Designing a minibinder against a C-type lysozyme inhibitor domain

The target is a C-type lysozyme inhibitor domain-containing protein from Gammaproteobacteria. The binding site lies mainly on its beta strands and extends onto a loop, presenting several acidic side chains alongside small polar and nonpolar ones.

Target sequence: MKKLIMAILLSIAVPAIAQAKPATCQIEDSGKTIYKGKCNFDPQGNGSFYISHPSFAKKLNFEGIMVWIESKDQAVVQATKLSGGASTWGEATRSQKEKACWVGDWFKVCTWAQ

The binder is a helical miniprotein of 87 residues, with this starting sequence: SVTLKELKKKSFDELLEMVKKIKESGINTPEILTDAQLIVQQMMKMLLEKYPEKSEIIKAKMKELGDPDTVAEFLNGFFEFLDEVEN

Backbone model:
Amino acid sequence: MKKLIMAILLSIAVPAIAQAKPATCQIEDSGKTIYKGKCNFDPQGNGSFYISHPSFAKKLNFEGIMVWIESKDQAVVQATKLSGGASTWGEATRSQKEKACWVGDWFKVCTWAQ
Amino acid sequence: SVTLKELKKKSFDELLEMVKKIKESGINTPEILTDAQLIVQQMMKMLLEKYPEKSEIIKAKMKELGDPDTVAEFLNGFFEFLDEVEN
């Protein structure tokens, strides 16, 4: 009777997890809050980011909002259309009173980490 | 493509010449549409300053002009509005 017993050290590779980050979003249209609630926050590099949520299509008639950082306190904001392409909302500046918020001529987009 | 810093240095007439050249080019790409929108939005801010009594209609138009299908549709809509504001 022959028994072969071998102790094996197992290395467990932990997969890298790509991160879409949960956030709270507030979107204002002409001074009125049209959305406040949970959203997905996707960094786009250089401080730029994309926000989205499955409910945007039905509630807001767009897919998401891209905030393209151009300088310290300036961005260009676009909504991604359900039909494809983008609706350029325009220039926004970072609010000094609400540093989570980007304020345009008729819109405001705020994001908070959860 | 254009930058916000460069646009803020230009006069209304210089911005108007820029969008006329974009329209004459016939180019209809997302990048050119974005450039045209940013140029027109800067001009619309200048119209807000010049015609404070028309601020409601100008702001409503700024929102409407954010969602065009093509460069030609966008710029034709703006040129029609500009004619209305100045008459």

All structures and effects on binding described here are computed, and none has been tested by experiment.

In the starting design, binder helix 1 meets target residues E70, V76 and E91. Helix 3 reaches the target's V76, Q78, T88, E91 and D105, while helix 4 and the following loop engage its D29, K81, S87, T88, D105 and W106. Each variant makes one substitution in the best design so far, called the baseline.

Changing E to K at position 49 yields a binder predicted to be tighter. Neither side chain at this helix 3 position keeps a contact with the target, and elsewhere binder D69 loses its salt bridge to target K81, so the contacts do not explain the gain. A more positive binder may simply suit an acidic site. K49 is carried forward.

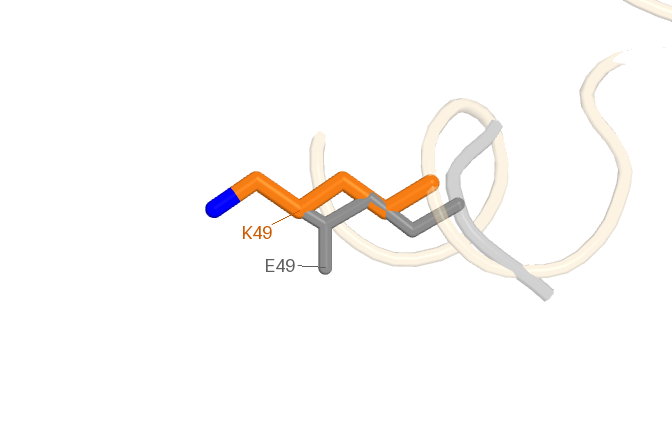
E to K at position 49, with the old side chain gray and the new one orange; target residues, blue in close-ups, are too distant to appear here. In every panel, a dashed line is a polar contact in that particular model; the discussion ignores those that don't recur across predictions.

Should Q to L at position 37 be adopted, the target is expected to be held far more weakly. On helix 3, Q37 lies against target T88 and hydrogen bonds to it, whereas the leucine variant finds no reliable binding arrangement. Leucine is similar in size but has no polar group, and is probably a poor neighbor for the threonine hydroxyl. Q37 stays.

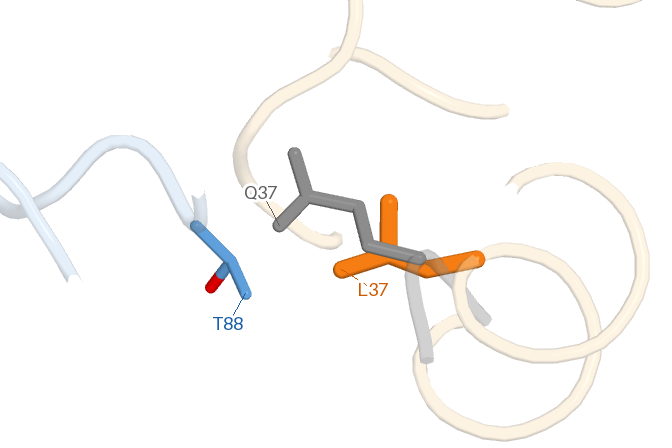
Q to L at position 37, beside target T88.

Against the baseline, L to F at position 4 is predicted to bind worse. L4, on helix 1, nestles against target E70, V76 and E91, and its backbone hydrogen bonds to E70. Phenylalanine still touches V76 and E91 but loses E70 altogether, suggesting that the rigid ring cannot settle where leucine does. L4 is kept.

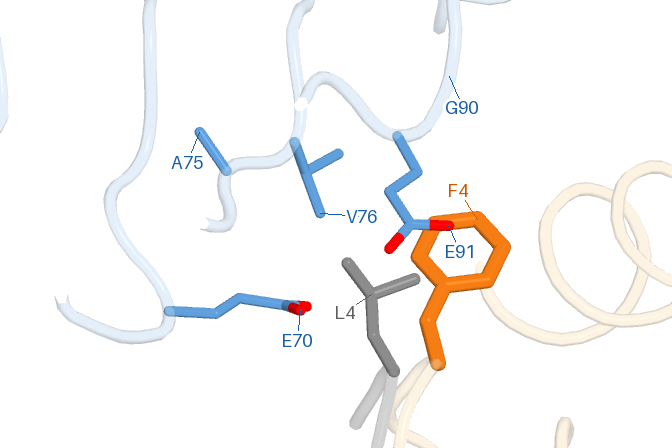
L to F at position 4, with target E70, V76 and E91.

Replacing K with W at position 63 yields a much looser binder in the model. K63, on helix 4, rests against target D29 and W106 and forms a salt bridge with D29. With tryptophan, the binder cannot be placed with confidence. Lysine offers a slender hydrocarbon stem to the aromatic ring and a positive tip to the carboxylate, a combination that a bulky neutral residue presumably cannot replace. The baseline is unchanged.

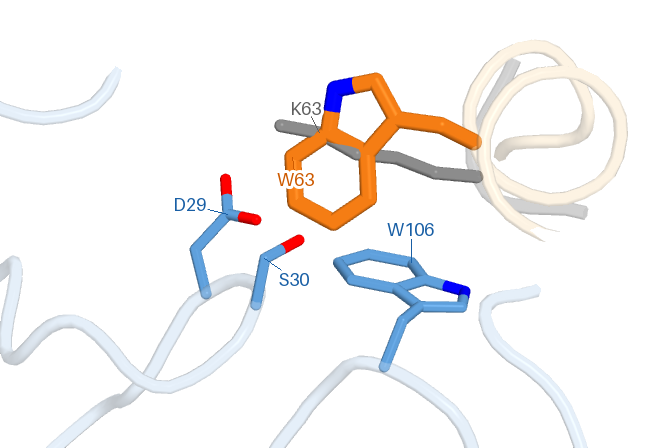
K to W at position 63, laid onto the earlier design's pose, with target D29, S30 and W106.

If K to I at position 8 is adopted, the predicted hold on the target becomes far weaker. K8 extends from helix 1 to form a salt bridge with target E91, and the isoleucine variant gives no dependable model of the complex. A short, uncharged side chain cannot make that ion pair, which is the likely cause. K8 remains.

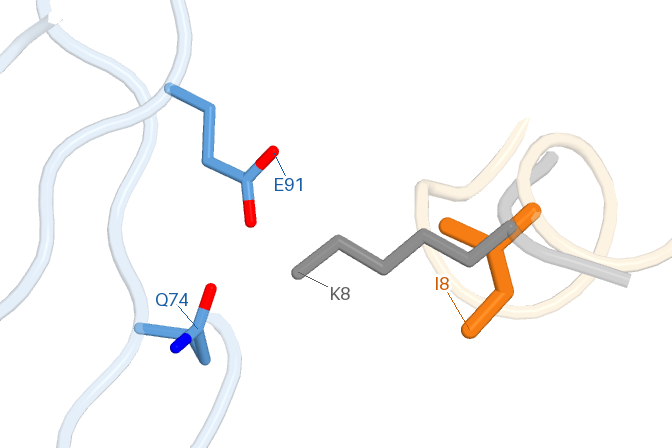
K to I at position 8, with target Q74 and E91.

Relative to the baseline, K to E at position 8 is computed to be far worse. The salt bridge gives way to a negative charge close to target E91, and binder Q37 no longer rests against target T88. Exchanging attraction for repulsion appears to disturb the interface beyond helix 1, and the variant is dropped.

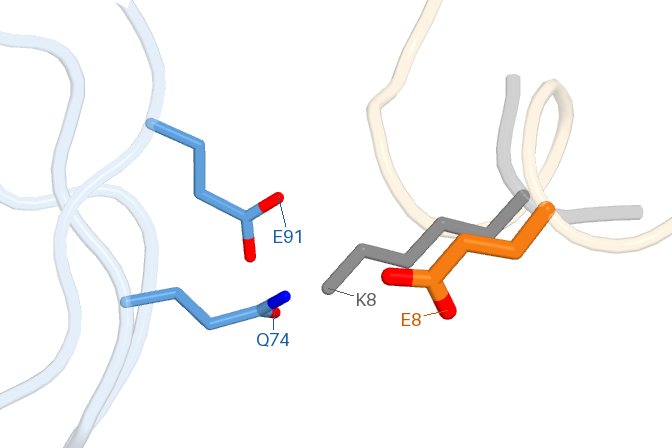
K to E at position 8, with target Q74 and E91.

Substituting L to M at position 4 yields a binder predicted to be looser. Methionine retains leucine's contact with target E70 and E91, but loses both V76 and the backbone hydrogen bond to E70. Being hydrophobic seems insufficient here, and leucine's branched shape may matter as well. Leucine stays.

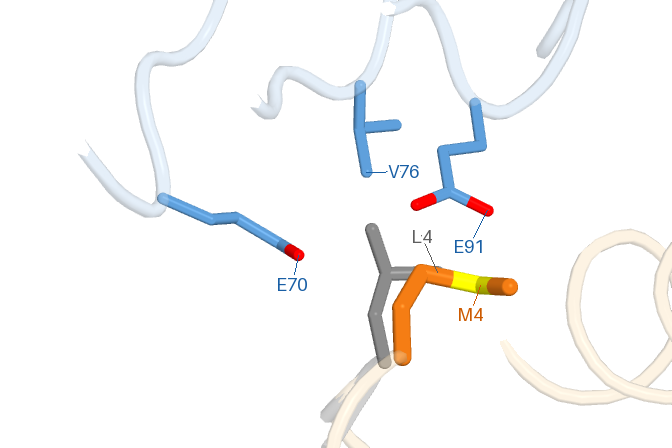
L to M at position 4, with the old binder laid onto the new pose beside target E70, V76 and E91.

Should Q to N at position 37 be adopted, the target is expected to be held about equally tightly. The shorter amide still touches target T88 but no longer hydrogen bonds to it. That particular bond therefore looks dispensable, provided the side chain remains a polar amide. With no gain, the baseline keeps glutamine.

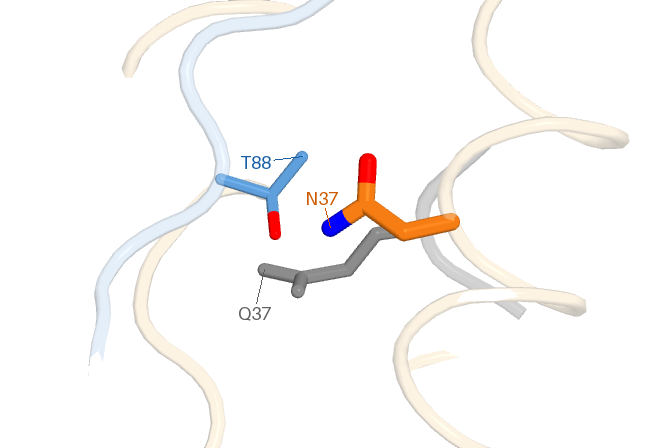
Q to N at position 37, beside target T88.

Compared with the baseline, K to P at position 45 is predicted to be far worse. K45, on helix 3, forms salt bridges with target E91 and D105 and leans against D105, while the proline variant has no well-defined placement on the target. Proline removes the charge and also lacks the backbone amide hydrogen that a helix needs, so either effect could be responsible. K45 is retained.

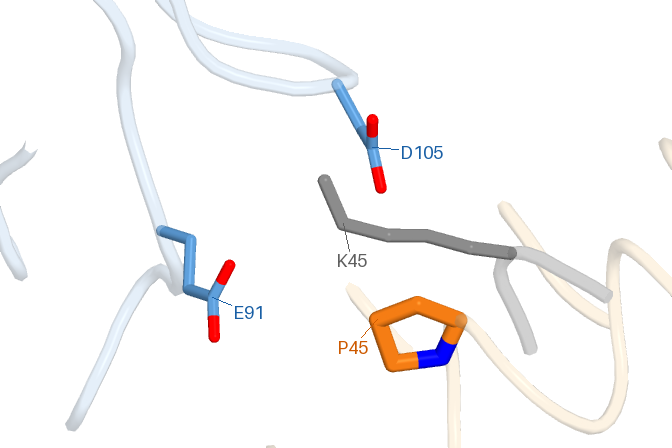
K to P at position 45, with target E91 and D105.

Changing Q to N at position 41 yields a much tighter binder in the model. From helix 3, Q41 hydrogen bonds to the target backbone at T88 and W89. Asparagine instead sits against target G90 and bonds to the backbone of E91. Nearby, binder Q42 gains a hydrogen bond to target E91 and binder L48 comes against target D105, although binder K45 gives up its salt bridge to E91. Glycine leaves the strand's backbone accessible, and an amide shorter by one methylene may let the helix settle closer to it. N41 joins K49 in the baseline.

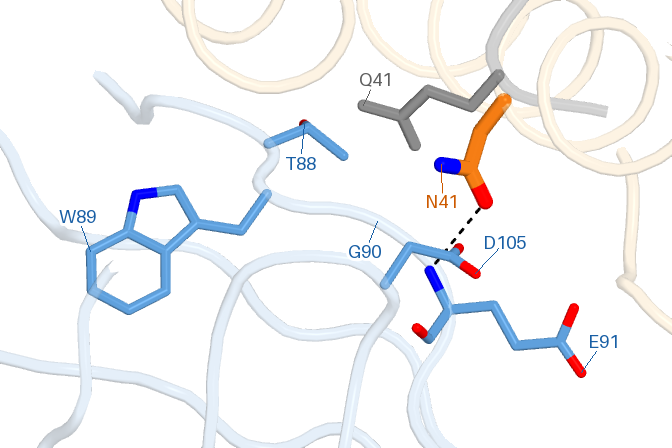
Q to N at position 41, with target T88, W89, G90, E91 and D105.

If Q to D at position 37 is adopted, the target is predicted to be held far more weakly. Aspartate preserves glutamine's contacts with target T88, bonds to its backbone too, and touches target S87. Binder T34 also gains a bond to the backbone of target A86, and binder N41 meets T88. However, binder L4 loses its backbone bond to target E70, binder L38 leaves target V76, and N41 leaves target G90. The carboxylate may draw the helix out of its better seating, or be costly to shield from water. Added local contacts need not improve the whole interface, and Q37 stays.

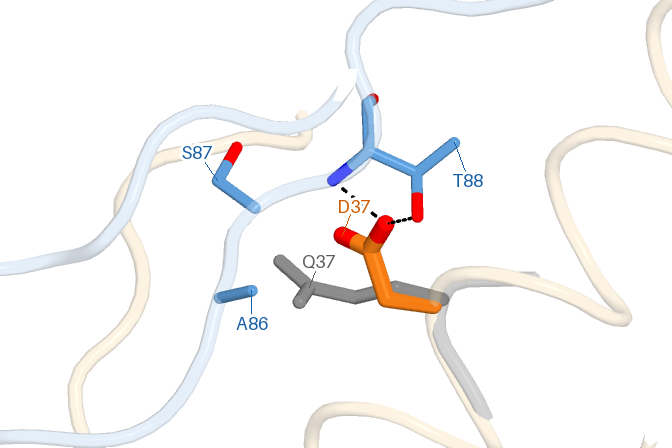
Q to D at position 37, with the old binder laid onto the new pose beside target A86, S87 and T88.

Set against the baseline, K to V at position 63 is computed to be far worse. Where lysine pairs with target D29 and lies along target W106, valine leaves the binding arrangement uncertain. Since both a small and a large neutral side chain fare badly, lysine's charge and reach are probably what count. K63 is kept.

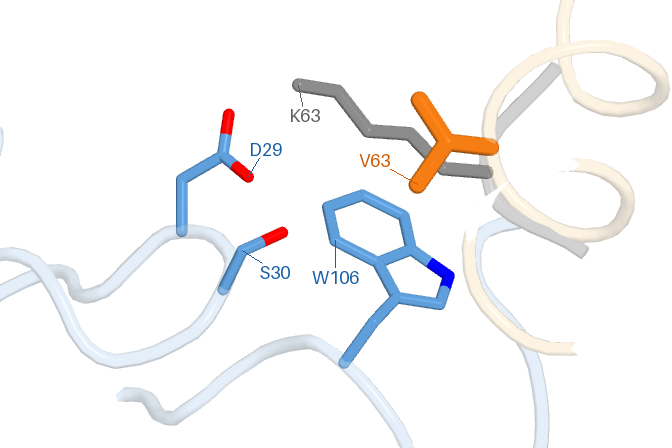
K to V at position 63, laid onto the earlier design's pose, with target D29, S30 and W106.

Replacing K with T at position 8 yields a binder expected to be much looser. Threonine makes no lasting contact with the target, so the salt bridge to target E91 disappears, as does the hydrogen bond from binder Q42 to that glutamate. Taken with isoleucine and glutamate, this suggests that polarity alone cannot stand in for a long, positive side chain. K8 remains.

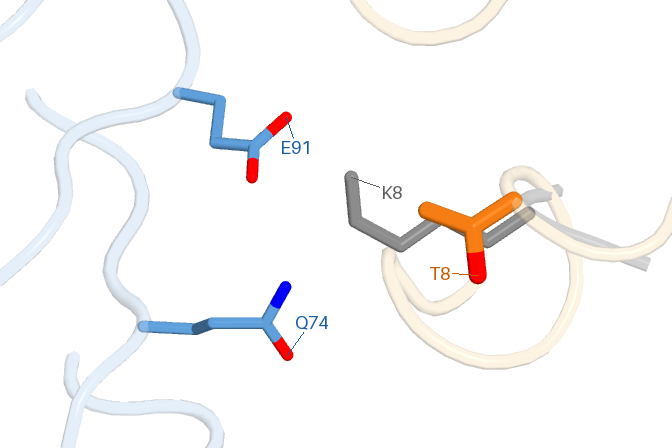
K to T at position 8, with target Q74 and E91.

Should L to Y at position 75 be adopted, the target is predicted to be held more tightly. Neither residue at this helix 5 position consistently touches the target. Elsewhere, binder Q42 loses its hydrogen bond to target E91, binder K63 loses its packing against target D29 while keeping the salt bridge, and the backbone of binder G66 loses its bond to target S87. These changes do not account for the gain, which might arise within the binder's own fold. Y75 is carried forward.

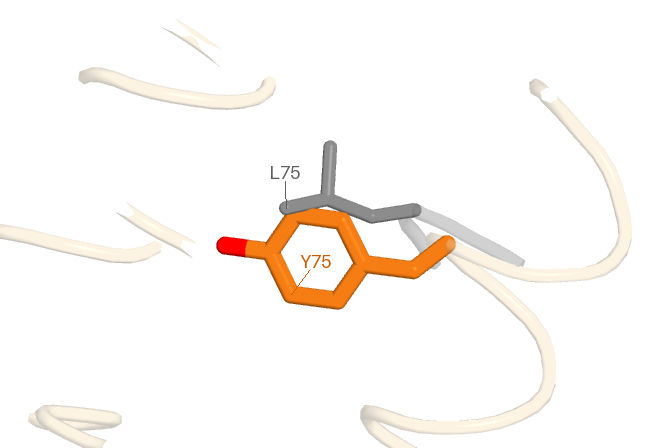
L to Y at position 75, with no target residue near enough to be drawn.

In comparison with the baseline, N to D at position 28 is predicted to be about equivalent. This binder loop residue has no persistent target contact in either form, so the added charge probably has little to act on. The baseline keeps N28.

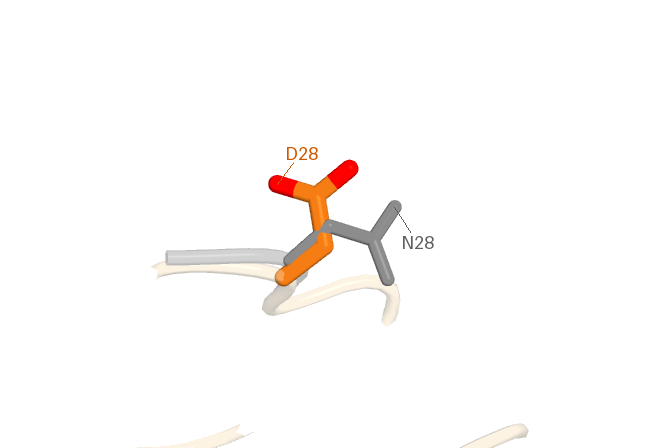
N to D at position 28, with no target residue near enough to be drawn.

Changing L to K at position 4 yields a looser binder in the model. Lysine keeps the backbone hydrogen bond to target E70 and still lies against E70 and E91, but it loses target V76 and forms no salt bridge with either glutamate. Acidic neighbors apparently do not compensate for the lost nonpolar contact. L4 stays.

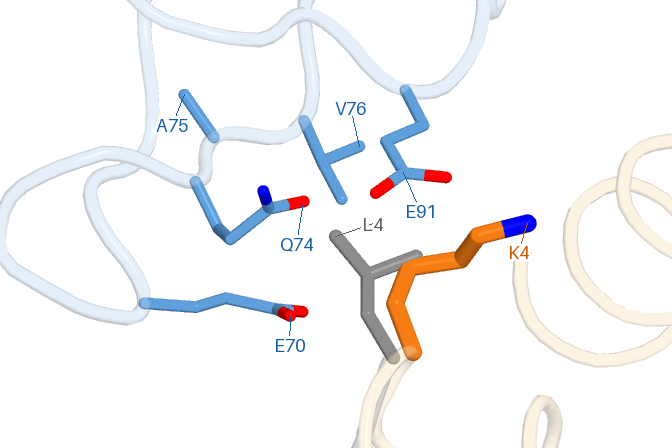
L to K at position 4, with target E70, V76 and E91.

The best design overall combines E to K at position 49, Q to N at position 41 and L to Y at position 75. It is predicted to bind far better than the starting design, and its interface is modeled with confidence.

Final sequence: SVTLKELKKKSFDELLEMVKKIKESGINTPEILTDAQLIVNQMMKMLLKKYPEKSEIIKAKMKELGDPDTVAEFYNGFFEFLDEVEN

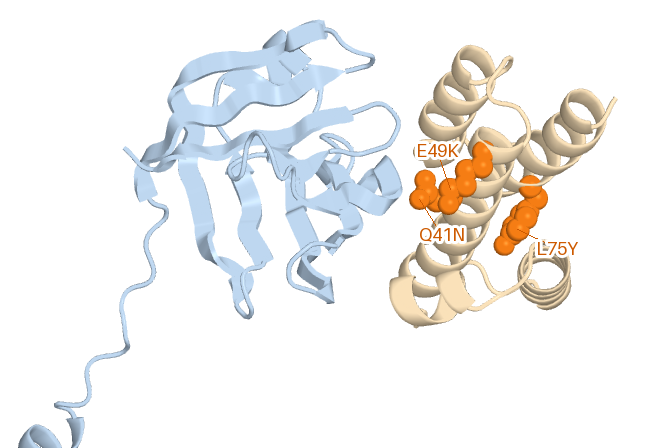
The final complex, with the target pale blue, the binder pale orange and the side chains that differ from the start as orange spheres.

For this target, the predictions favor long, positive side chains facing the acidic residues: binder K8 with target E91, binder K45 with target D105, and binder K63 with target D29 beside W106. They favor leucine at binder position 4, the only residue tried there that touches target E70, V76 and E91 together. Along the target strand from T88 to E91 they favor neutral amides, with glutamine or asparagine at binder position 37 and, above all, asparagine at 41. Away from the interface, they prefer lysine at 49 and tyrosine at 75.

Other modeled contacts support this arrangement but are untested by substitution. Binder T34 and L38 meet target Q78 and V76, respectively, and binder L48, K59 and M62 gather around target D105. Binder G66 pairs its backbone with that of target T88, and binder D67 forms a salt bridge with target K81.

The predictions argue against giving up the binder's positive charge at position 8 or 63, placing proline in the helix at 45, using leucine or aspartate at 37, or exchanging the leucine at 4 for an aromatic or a longer unbranched side chain.